# Designing a nanobody against ferredoxin-thioredoxin reductase

The target is the catalytic chain of ferredoxin-thioredoxin reductase from Sargassaceae.

Target sequence: MTLKKSESFYDCIKAMQQFAETYAKQTNTFFSLDPSITSIIITGLATYKDRYKVPLCPCRNYHNEEAEIELNYWICPCISMRERKECHCKLFVQPTESYASKSQKISLDTIYKNL

Starting nanobody, numbered sequentially along the chain: EVQLLESGGGLVQPGGSLRLSCAASGFIFSLYAMSWVRQAPGKGPEWVSGIDQFLGETYYADSVQGRFTISRDNSKNTLYLQMNSLRAEDTAVYYCARNKPLEFEDPEGRLNYLSRGQGTLVTVSS

Predicted complex (target, then binder):
Amino acid sequence: MTLKKSESFYDCIKAMQQFAETYAKQTNTFFSLDPSITSIIITGLATYKDRYKVPLCPCRNYHNEEAEIELNYWICPCISMRERKECHCKLFVQPTESYASKSQKISLDTIYKNL
Amino acid sequence: EVQLLESGGGLVQPGGSLRLSCAASGFIFSLYAMSWVRQAPGKGPEWVSGIDQFLGETYYADSVQGRFTISRDNSKNTLYLQMNSLRAEDTAVYYCARNKPLEFEDPEGRLNYLSRGQGTLVTVSS
Repeated sequence: MTLKKSESFYDCIKAMQQFAETYAKQTNTFFSLDPSITSIIITGLATYKDRYKVPLCPCRNYHNEEAEIELNYWICPCISMRERKECHCKLFVQPTESYASKSQKISLDTIYKNL
Repeated sequence: EVQLLESGGGLVQPGGSLRLSCAASGFIFSLYAMSWVRQAPGKGPEWVSGIDQFLGETYYADSVQGRFTISRDNSKNTLYLQMNSLRAEDTAVYYCARNKPLEFEDPEGRLNYLSRGQGTLVTVSS
């Protein structure tokens, strides 16, 4: 590991990895064929969770993060994923999509290699 | 295909200003940390500045702190460097670089970028 981060950040990585695997299984969705995408999105979720205590979607631009947290639209799993199984970050991919893998697992080692 | 296209370089007098731009395509710009790296004639590459993609935090080499400002506009897939109070030692080819999410925060990781553009020449001379 080439980067120095707080222990709480790495706890958040582990929490988001476990959440992503659990939620993919529950919703019958899969990770991307490109594990670097999955790794980056999990890292983004962990970054927001460490900073704001909730995993805001890392693929959106926020003018005011605190206001978005109050609305609860964009805390992962965001409203489009909760209601329609549409994860625009491509963390959770429907099995009919061409870029869906057959995997609902991603190791911490894989995530750390893409940091 | 990843492309990073720098522009805005030129000849400027000491004390002057320039604004560099980097147009990005071929990857999801908002997912990557971005940086500026420069290489002066006859020298090795030097990391100048970086900006993360999640919190928008900015980082600067000591040699440019307070004079340069990095920014990004994810809606335009563009990275910027505002360069003020330019000095002769700022003369270099400036490259836009794409970094792994957190690697650029480590000084040794900053030059291990994933991709880099062709560069734009900045010459600071009387």

All structures and outcomes here are computed predictions, not measurements, and real binding may differ.

## Contacts across the three binding loops

Problem: What do the binder mutations L31V in CDR1 and F54T in CDR2 do?

Solution: Predicted affinity is far lower than for the starting design. Binder L31 rests against target I40, while F54 lies against target T43, G44, T47 and P58 and hydrogen-bonds through its backbone to target Y48. The candidate has no reliable placement, perhaps because smaller side chains leave this surface uncovered.

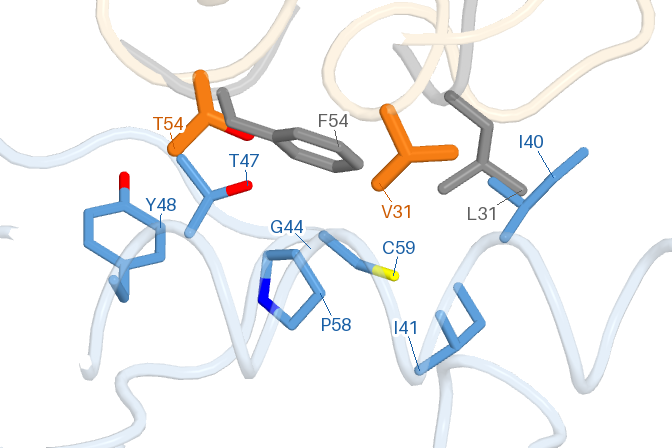
F54T and L31V are shown near target I40, T47 and P58, with old side chains gray, new ones orange and target residues blue. The close-ups each come from a single predicted structure, whose polar contacts are dashed; the text goes by what most predictions agree on, which may be fewer bonds.

Problem: How does K100Q with F104P, both in CDR3, fare?

Solution: It comes out far behind in the prediction, with no settled pose. Binder K100 hydrogen-bonds to the backbone of target K113 and touches target L115; F104 has no stable contact. Glutamine's shorter reach or proline's backbone constraint could be responsible.

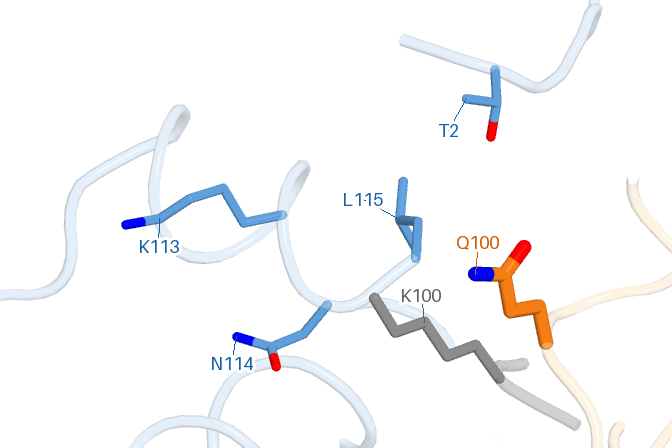
K100Q is overlaid on the earlier pose near target K113 and L115.

Problem: What follows from F54S, K100Y and P101V?

Solution: They are expected to reduce affinity greatly. Besides the binder's F54 and K100 contacts, they put at risk that of P101 with target I40. Docking becomes uncertain, and no single mutation can be blamed.

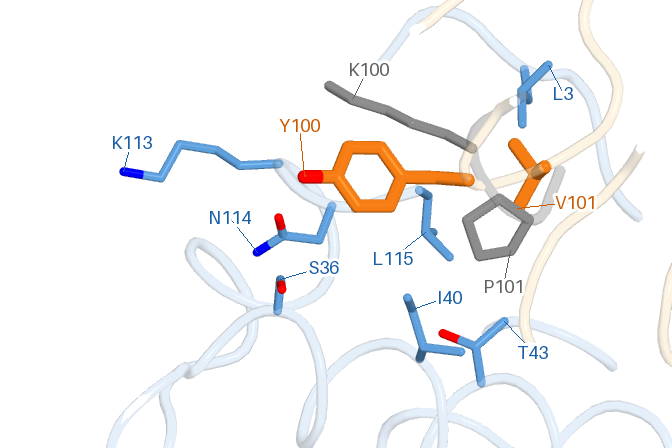
K100Y and P101V are overlaid on the earlier pose near target I40 and K113.

Problem: What about F54Y, E57H and E103W?

Solution: These are predicted to weaken binding sharply, leaving no dependable pose. Binder E57 forms a salt bridge with target R51, and E103 a backbone hydrogen bond with target L115. Histidine gives up the negative charge, while the larger tyrosine and tryptophan may crowd the interface.

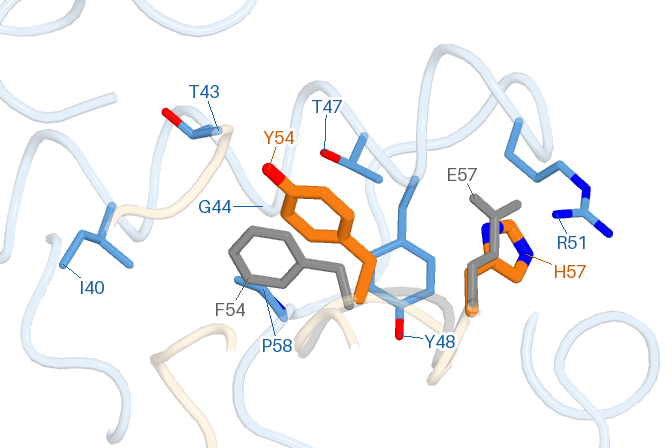
F54Y and E57H are overlaid on the earlier pose near target Y48 and R51.

## CDR3 and the target's chain ends

Problem: Does D106L alone matter?

Solution: Predicted affinity is lower. Binder D106 only grazes target T2, so contacts do not explain why the candidate loses its defined placement.

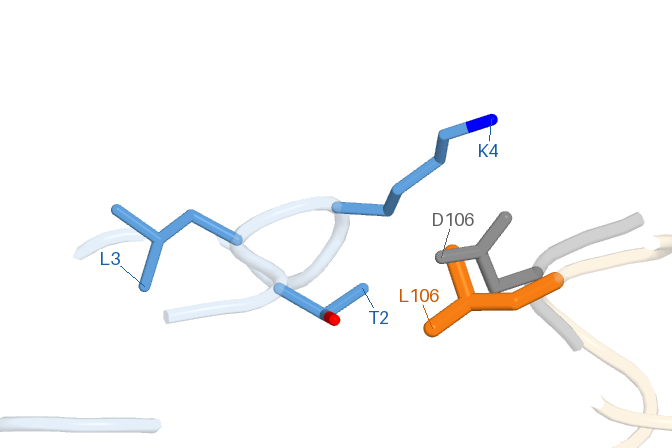
D106L is shown near target T2, L3 and K4.

Problem: How do P107S and G109R compare with the running best?

Solution: They come out ahead in the prediction and are carried forward. Neither original residue holds a contact, nor does S107, but R109 hydrogen-bonds to the backbone of target L115. Arginine's long, positive side chain plausibly suits this chain end, though its effect is not isolated. Meanwhile, binder L102 and E103 lose their backbone bonds to target L115, and framework N74 gains contact with target N61.

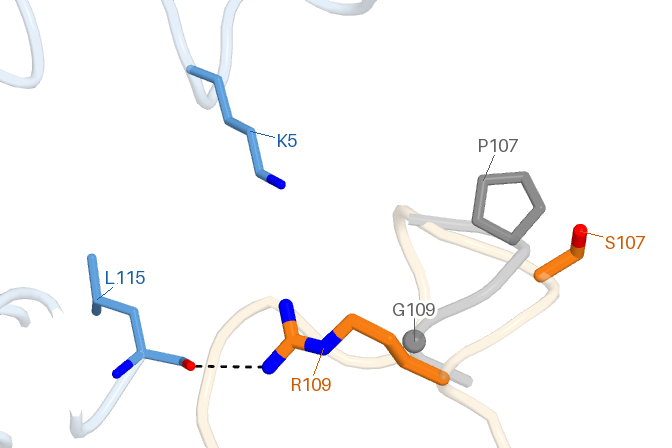
G109R and P107S are shown with target K5 and L115.

## The target's helix face and neighbouring loop

Problem: What is the effect of F54L with P101L?

Solution: The pair is expected to reduce affinity severely, and the model cannot place it reliably. In the running best, binder P101 sits against target I40 and T43. Both replacements are hydrophobic, suggesting that ring shape or rigidity matters at one or both positions.

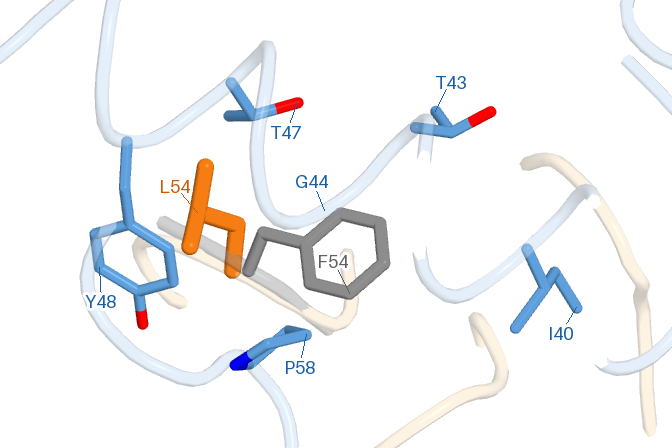
F54L is overlaid on the earlier pose near target G44, T47 and P58.

Problem: How does CDR2 respond to L55Y?

Solution: Predicted affinity is much lower. Binder L55 nestles against target T47 and R51, whereas the tyrosine candidate finds no clear pose. This lone mutation suggests a site poorly suited to a bulky ring.

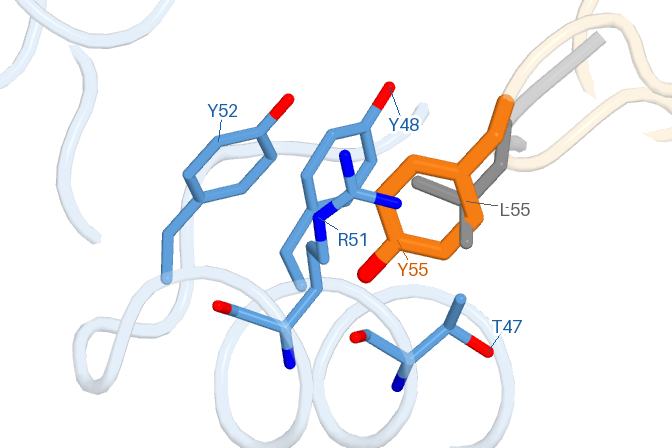
L55Y is overlaid on the earlier pose near target T47 and R51.

Problem: What happens with Y32A and F54G?

Solution: The candidate falls far behind in the prediction, its placement unresolved. Binder Y32 covers target I40, next to the patch under F54. Removing both rings probably strips away much of the nonpolar contact with the helix.

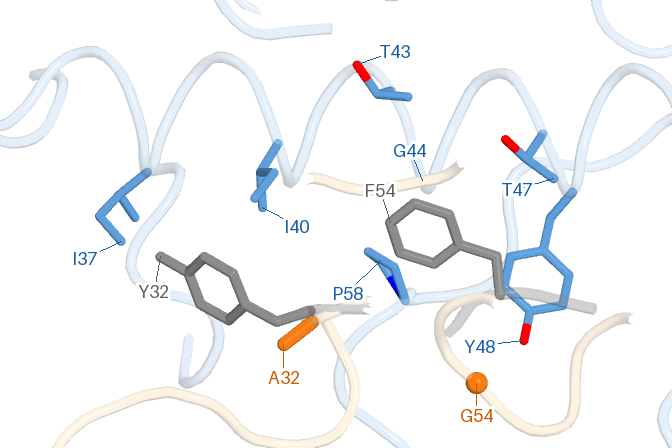
F54G and Y32A are overlaid on the earlier pose near target I40 and G44.

Problem: What does S30R in CDR1 do?

Solution: It is predicted to strengthen binding greatly and joins the running best. Binder S30 hydrogen-bonds to the backbone of target C59. R30 instead leans on that residue and hydrogen-bonds to target Y48, N61 and the R60 backbone. Arginine's reach and multiple donors appear to link helix and loop, outweighing the lost contact between binder N74 and target N61.

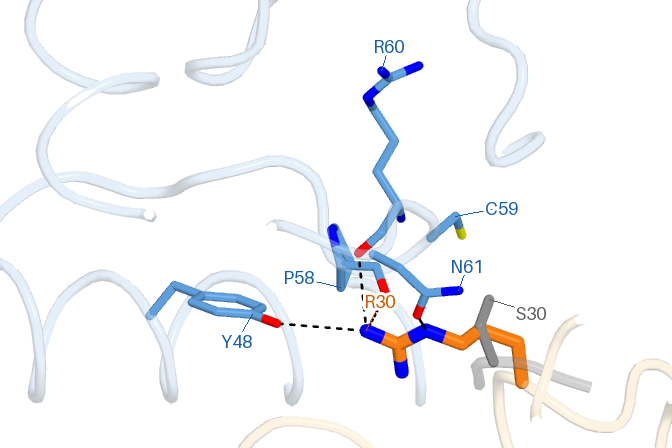
S30R is shown with target Y48, C59, R60 and N61.

## Where CDR2 and CDR3 meet the target

Problem: How do F54Y, D106L and R109F fare together?

Solution: Predicted affinity is far lower, with no trustworthy pose. Phenylalanine cannot reproduce arginine's side-chain hydrogen bonding at target L115, and tyrosine adds a hydroxyl to the ring lying over target G44. Either may hurt, as D106L does alone.

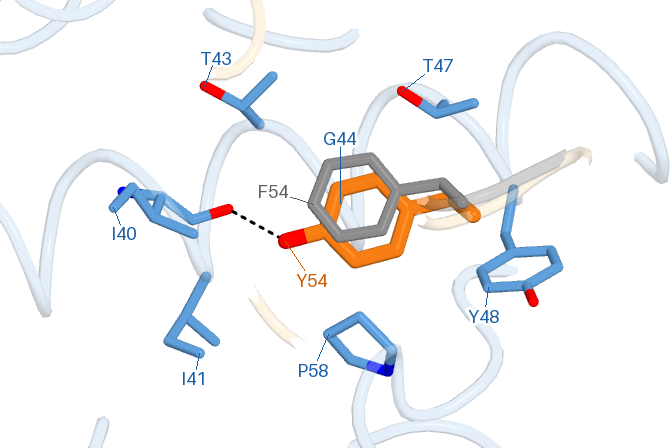
F54Y is shown near target T43, G44 and P58.

Problem: What does L102Y change?

Solution: Predicted affinity is about the same, so the running best stays. Binder L102 touches target K5 and L115; tyrosine touches target L3, K5 and F9 and hydrogen-bonds to target T47. Binder positions 101 and 102 both lose contact with target L115, which may cancel the gains.

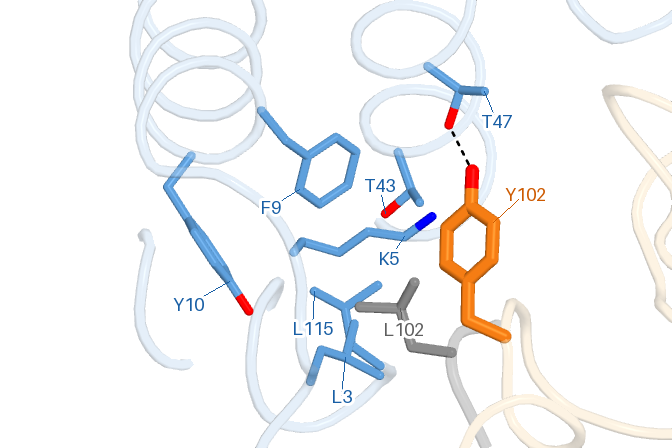
L102Y is shown with target K5, F9, T47 and L115.

Problem: What results from F54L, L55I and L102I?

Solution: They are predicted to weaken binding greatly, and docking is uncertain. Leucine lacks the flat ring that F54 lays on the target helix, and isoleucine branches nearer the backbone than the leucines it replaces. Hydrophobicity alone seems insufficient.

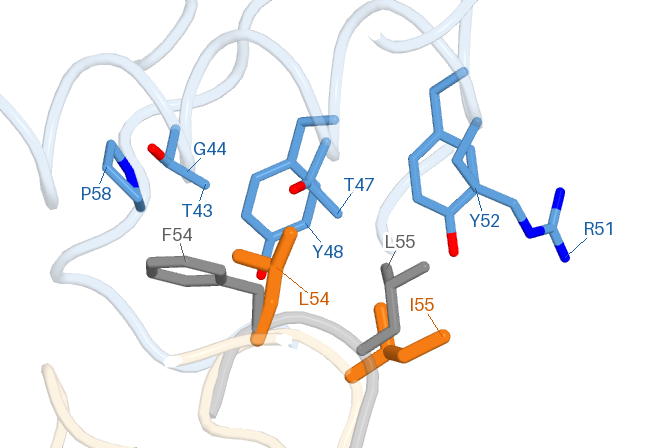
F54L and L55I are overlaid on the earlier pose near target T47 and R51.

Problem: Where does a candidate with F54Y, L102S and E105Q land?

Solution: It lands far behind in the prediction, without a settled placement. Binder L102 and E105 both touch target K5, the latter forming a salt bridge. Serine removes bulk and glutamine removes charge, but their effects cannot be separated from F54Y.

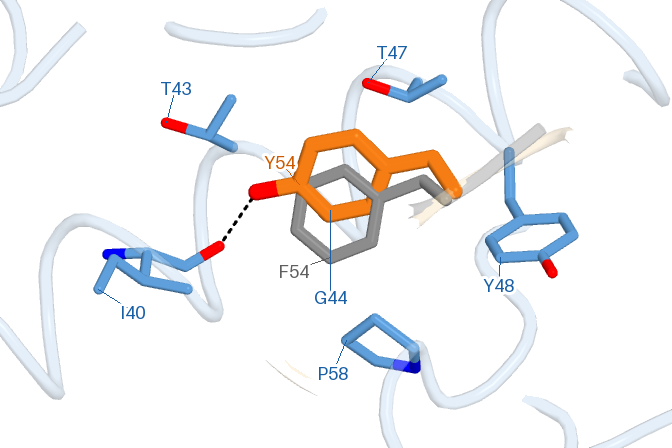
F54Y is shown with target G44, T47 and Y48.

Problem: What if L102Y is paired with D106L?

Solution: The combination is expected to reduce affinity sharply and gives no reliable pose. Since L102Y alone is neutral, D106L is implicated. Binder D106 has no lasting target contact, so aspartate may instead support the loop's shape or favor its exposure to water.

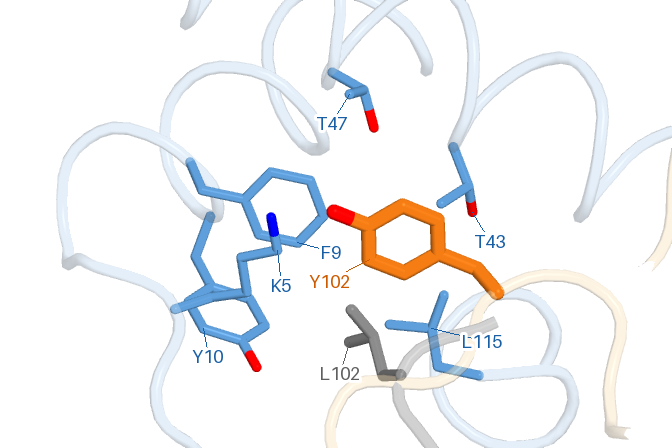
L102Y is overlaid on the earlier pose near target K5, F9 and T47.

Problem: What if L102Y comes with E57D and S107P?

Solution: This set is expected to enhance affinity and becomes the running best. Binder Y102 keeps leucine's contact with target K5, trades target L115 for F9 and T43, and hydrogen-bonds to target T47. Binder N74 regains target N61, while P101 loses target L115.

Binder E57 no longer holds its salt bridge by this stage, and neither position 57 nor 107 has a stable contact before or after. Given that L102Y alone is neutral, they may help indirectly, perhaps through the restored proline stiffening CDR3.

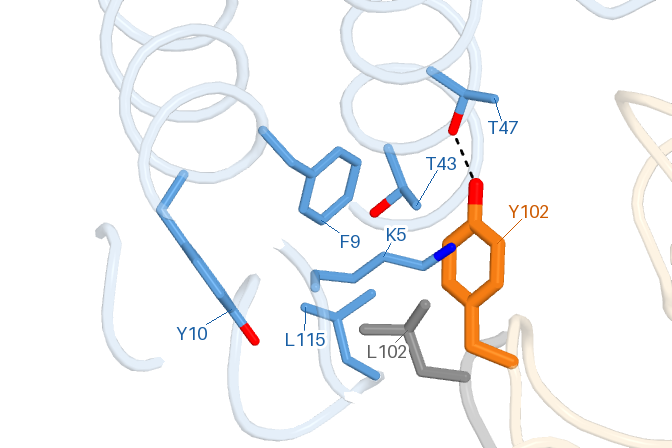
L102Y is shown with target K5, F9, T43 and T47.

## The CDR1 and CDR3 flanks

Problem: What do R30L, P101A and Y102N do?

Solution: Predicted affinity is much lower, and the pose is undefined. Leucine cannot supply the side-chain hydrogen bonds of binder R30, while alanine and asparagine offer less surface to target I40, T43 and F9. Any of these losses could contribute.

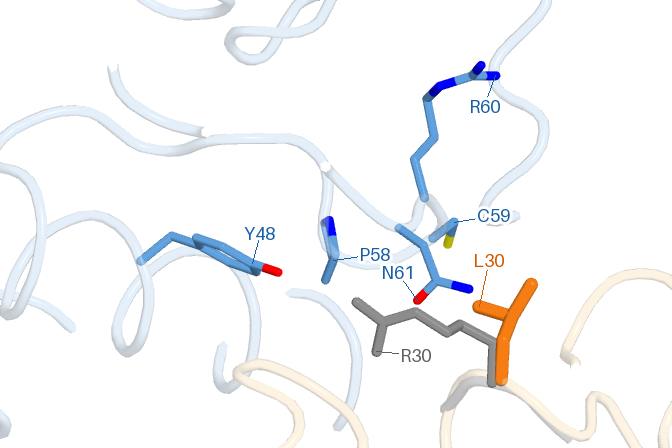
R30L is shown near target Y48, C59 and N61.

Problem: How does R30H with E105D compare?

Solution: It comes out far behind in the prediction. Binder D105 keeps the salt bridge to target K5 and adds contact with target L3. H30 touches only target C59, losing arginine's hydrogen bonds to target Y48, N61 and the P58 and R60 backbones. That loss is the likelier cause, though neither mutation is tested alone.

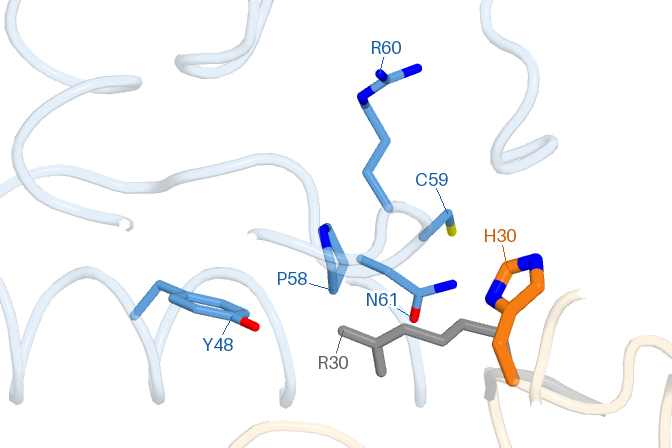
R30H is shown with target Y48, P58, C59, R60 and N61.

## The whole interface

The overall best carries S30R, E57D, L102Y and G109R. Its interface is confidently modelled, and its predicted affinity is far higher than at the start.

Final sequence: EVQLLESGGGLVQPGGSLRLSCAASGFIFRLYAMSWVRQAPGKGPEWVSGIDQFLGDTYYADSVQGRFTISRDNSKNTLYLQMNSLRAEDTAVYYCARNKPYEFEDPERRLNYLSRGQGTLVTVSS

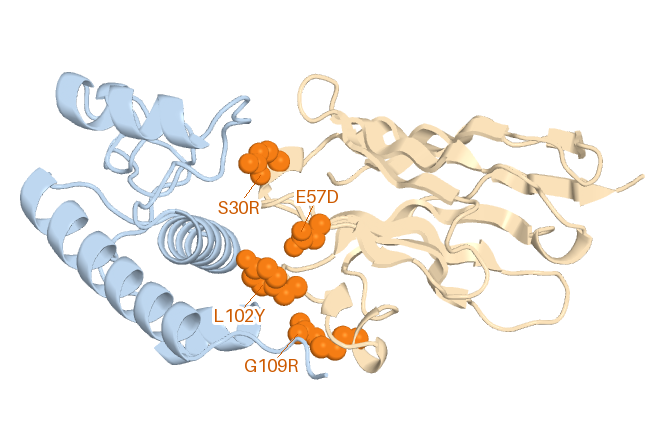
The final complex shows the target in pale blue and the binder in pale orange, with side chains changed from the start as orange spheres.

The predictions favor a closely fitted, largely nonpolar centre: binder L31, Y32, F54, L55 and P101 against the target helix from I40 to R51. Around it, they favor long hydrogen-bond donors, above all R30 at target Y48 and the P58–N61 loop, with K100 and R109 at the target's C-terminal end. An acidic residue at binder position 105 pairs with target K5, and position 102 accommodates leucine or tyrosine.

They disfavor tyrosine at binder position 55, leucine at 106 and shorter side chains at 30. Phenylalanine is the safest choice at 54, since every candidate replacing it falls far behind in the prediction, although always alongside other mutations.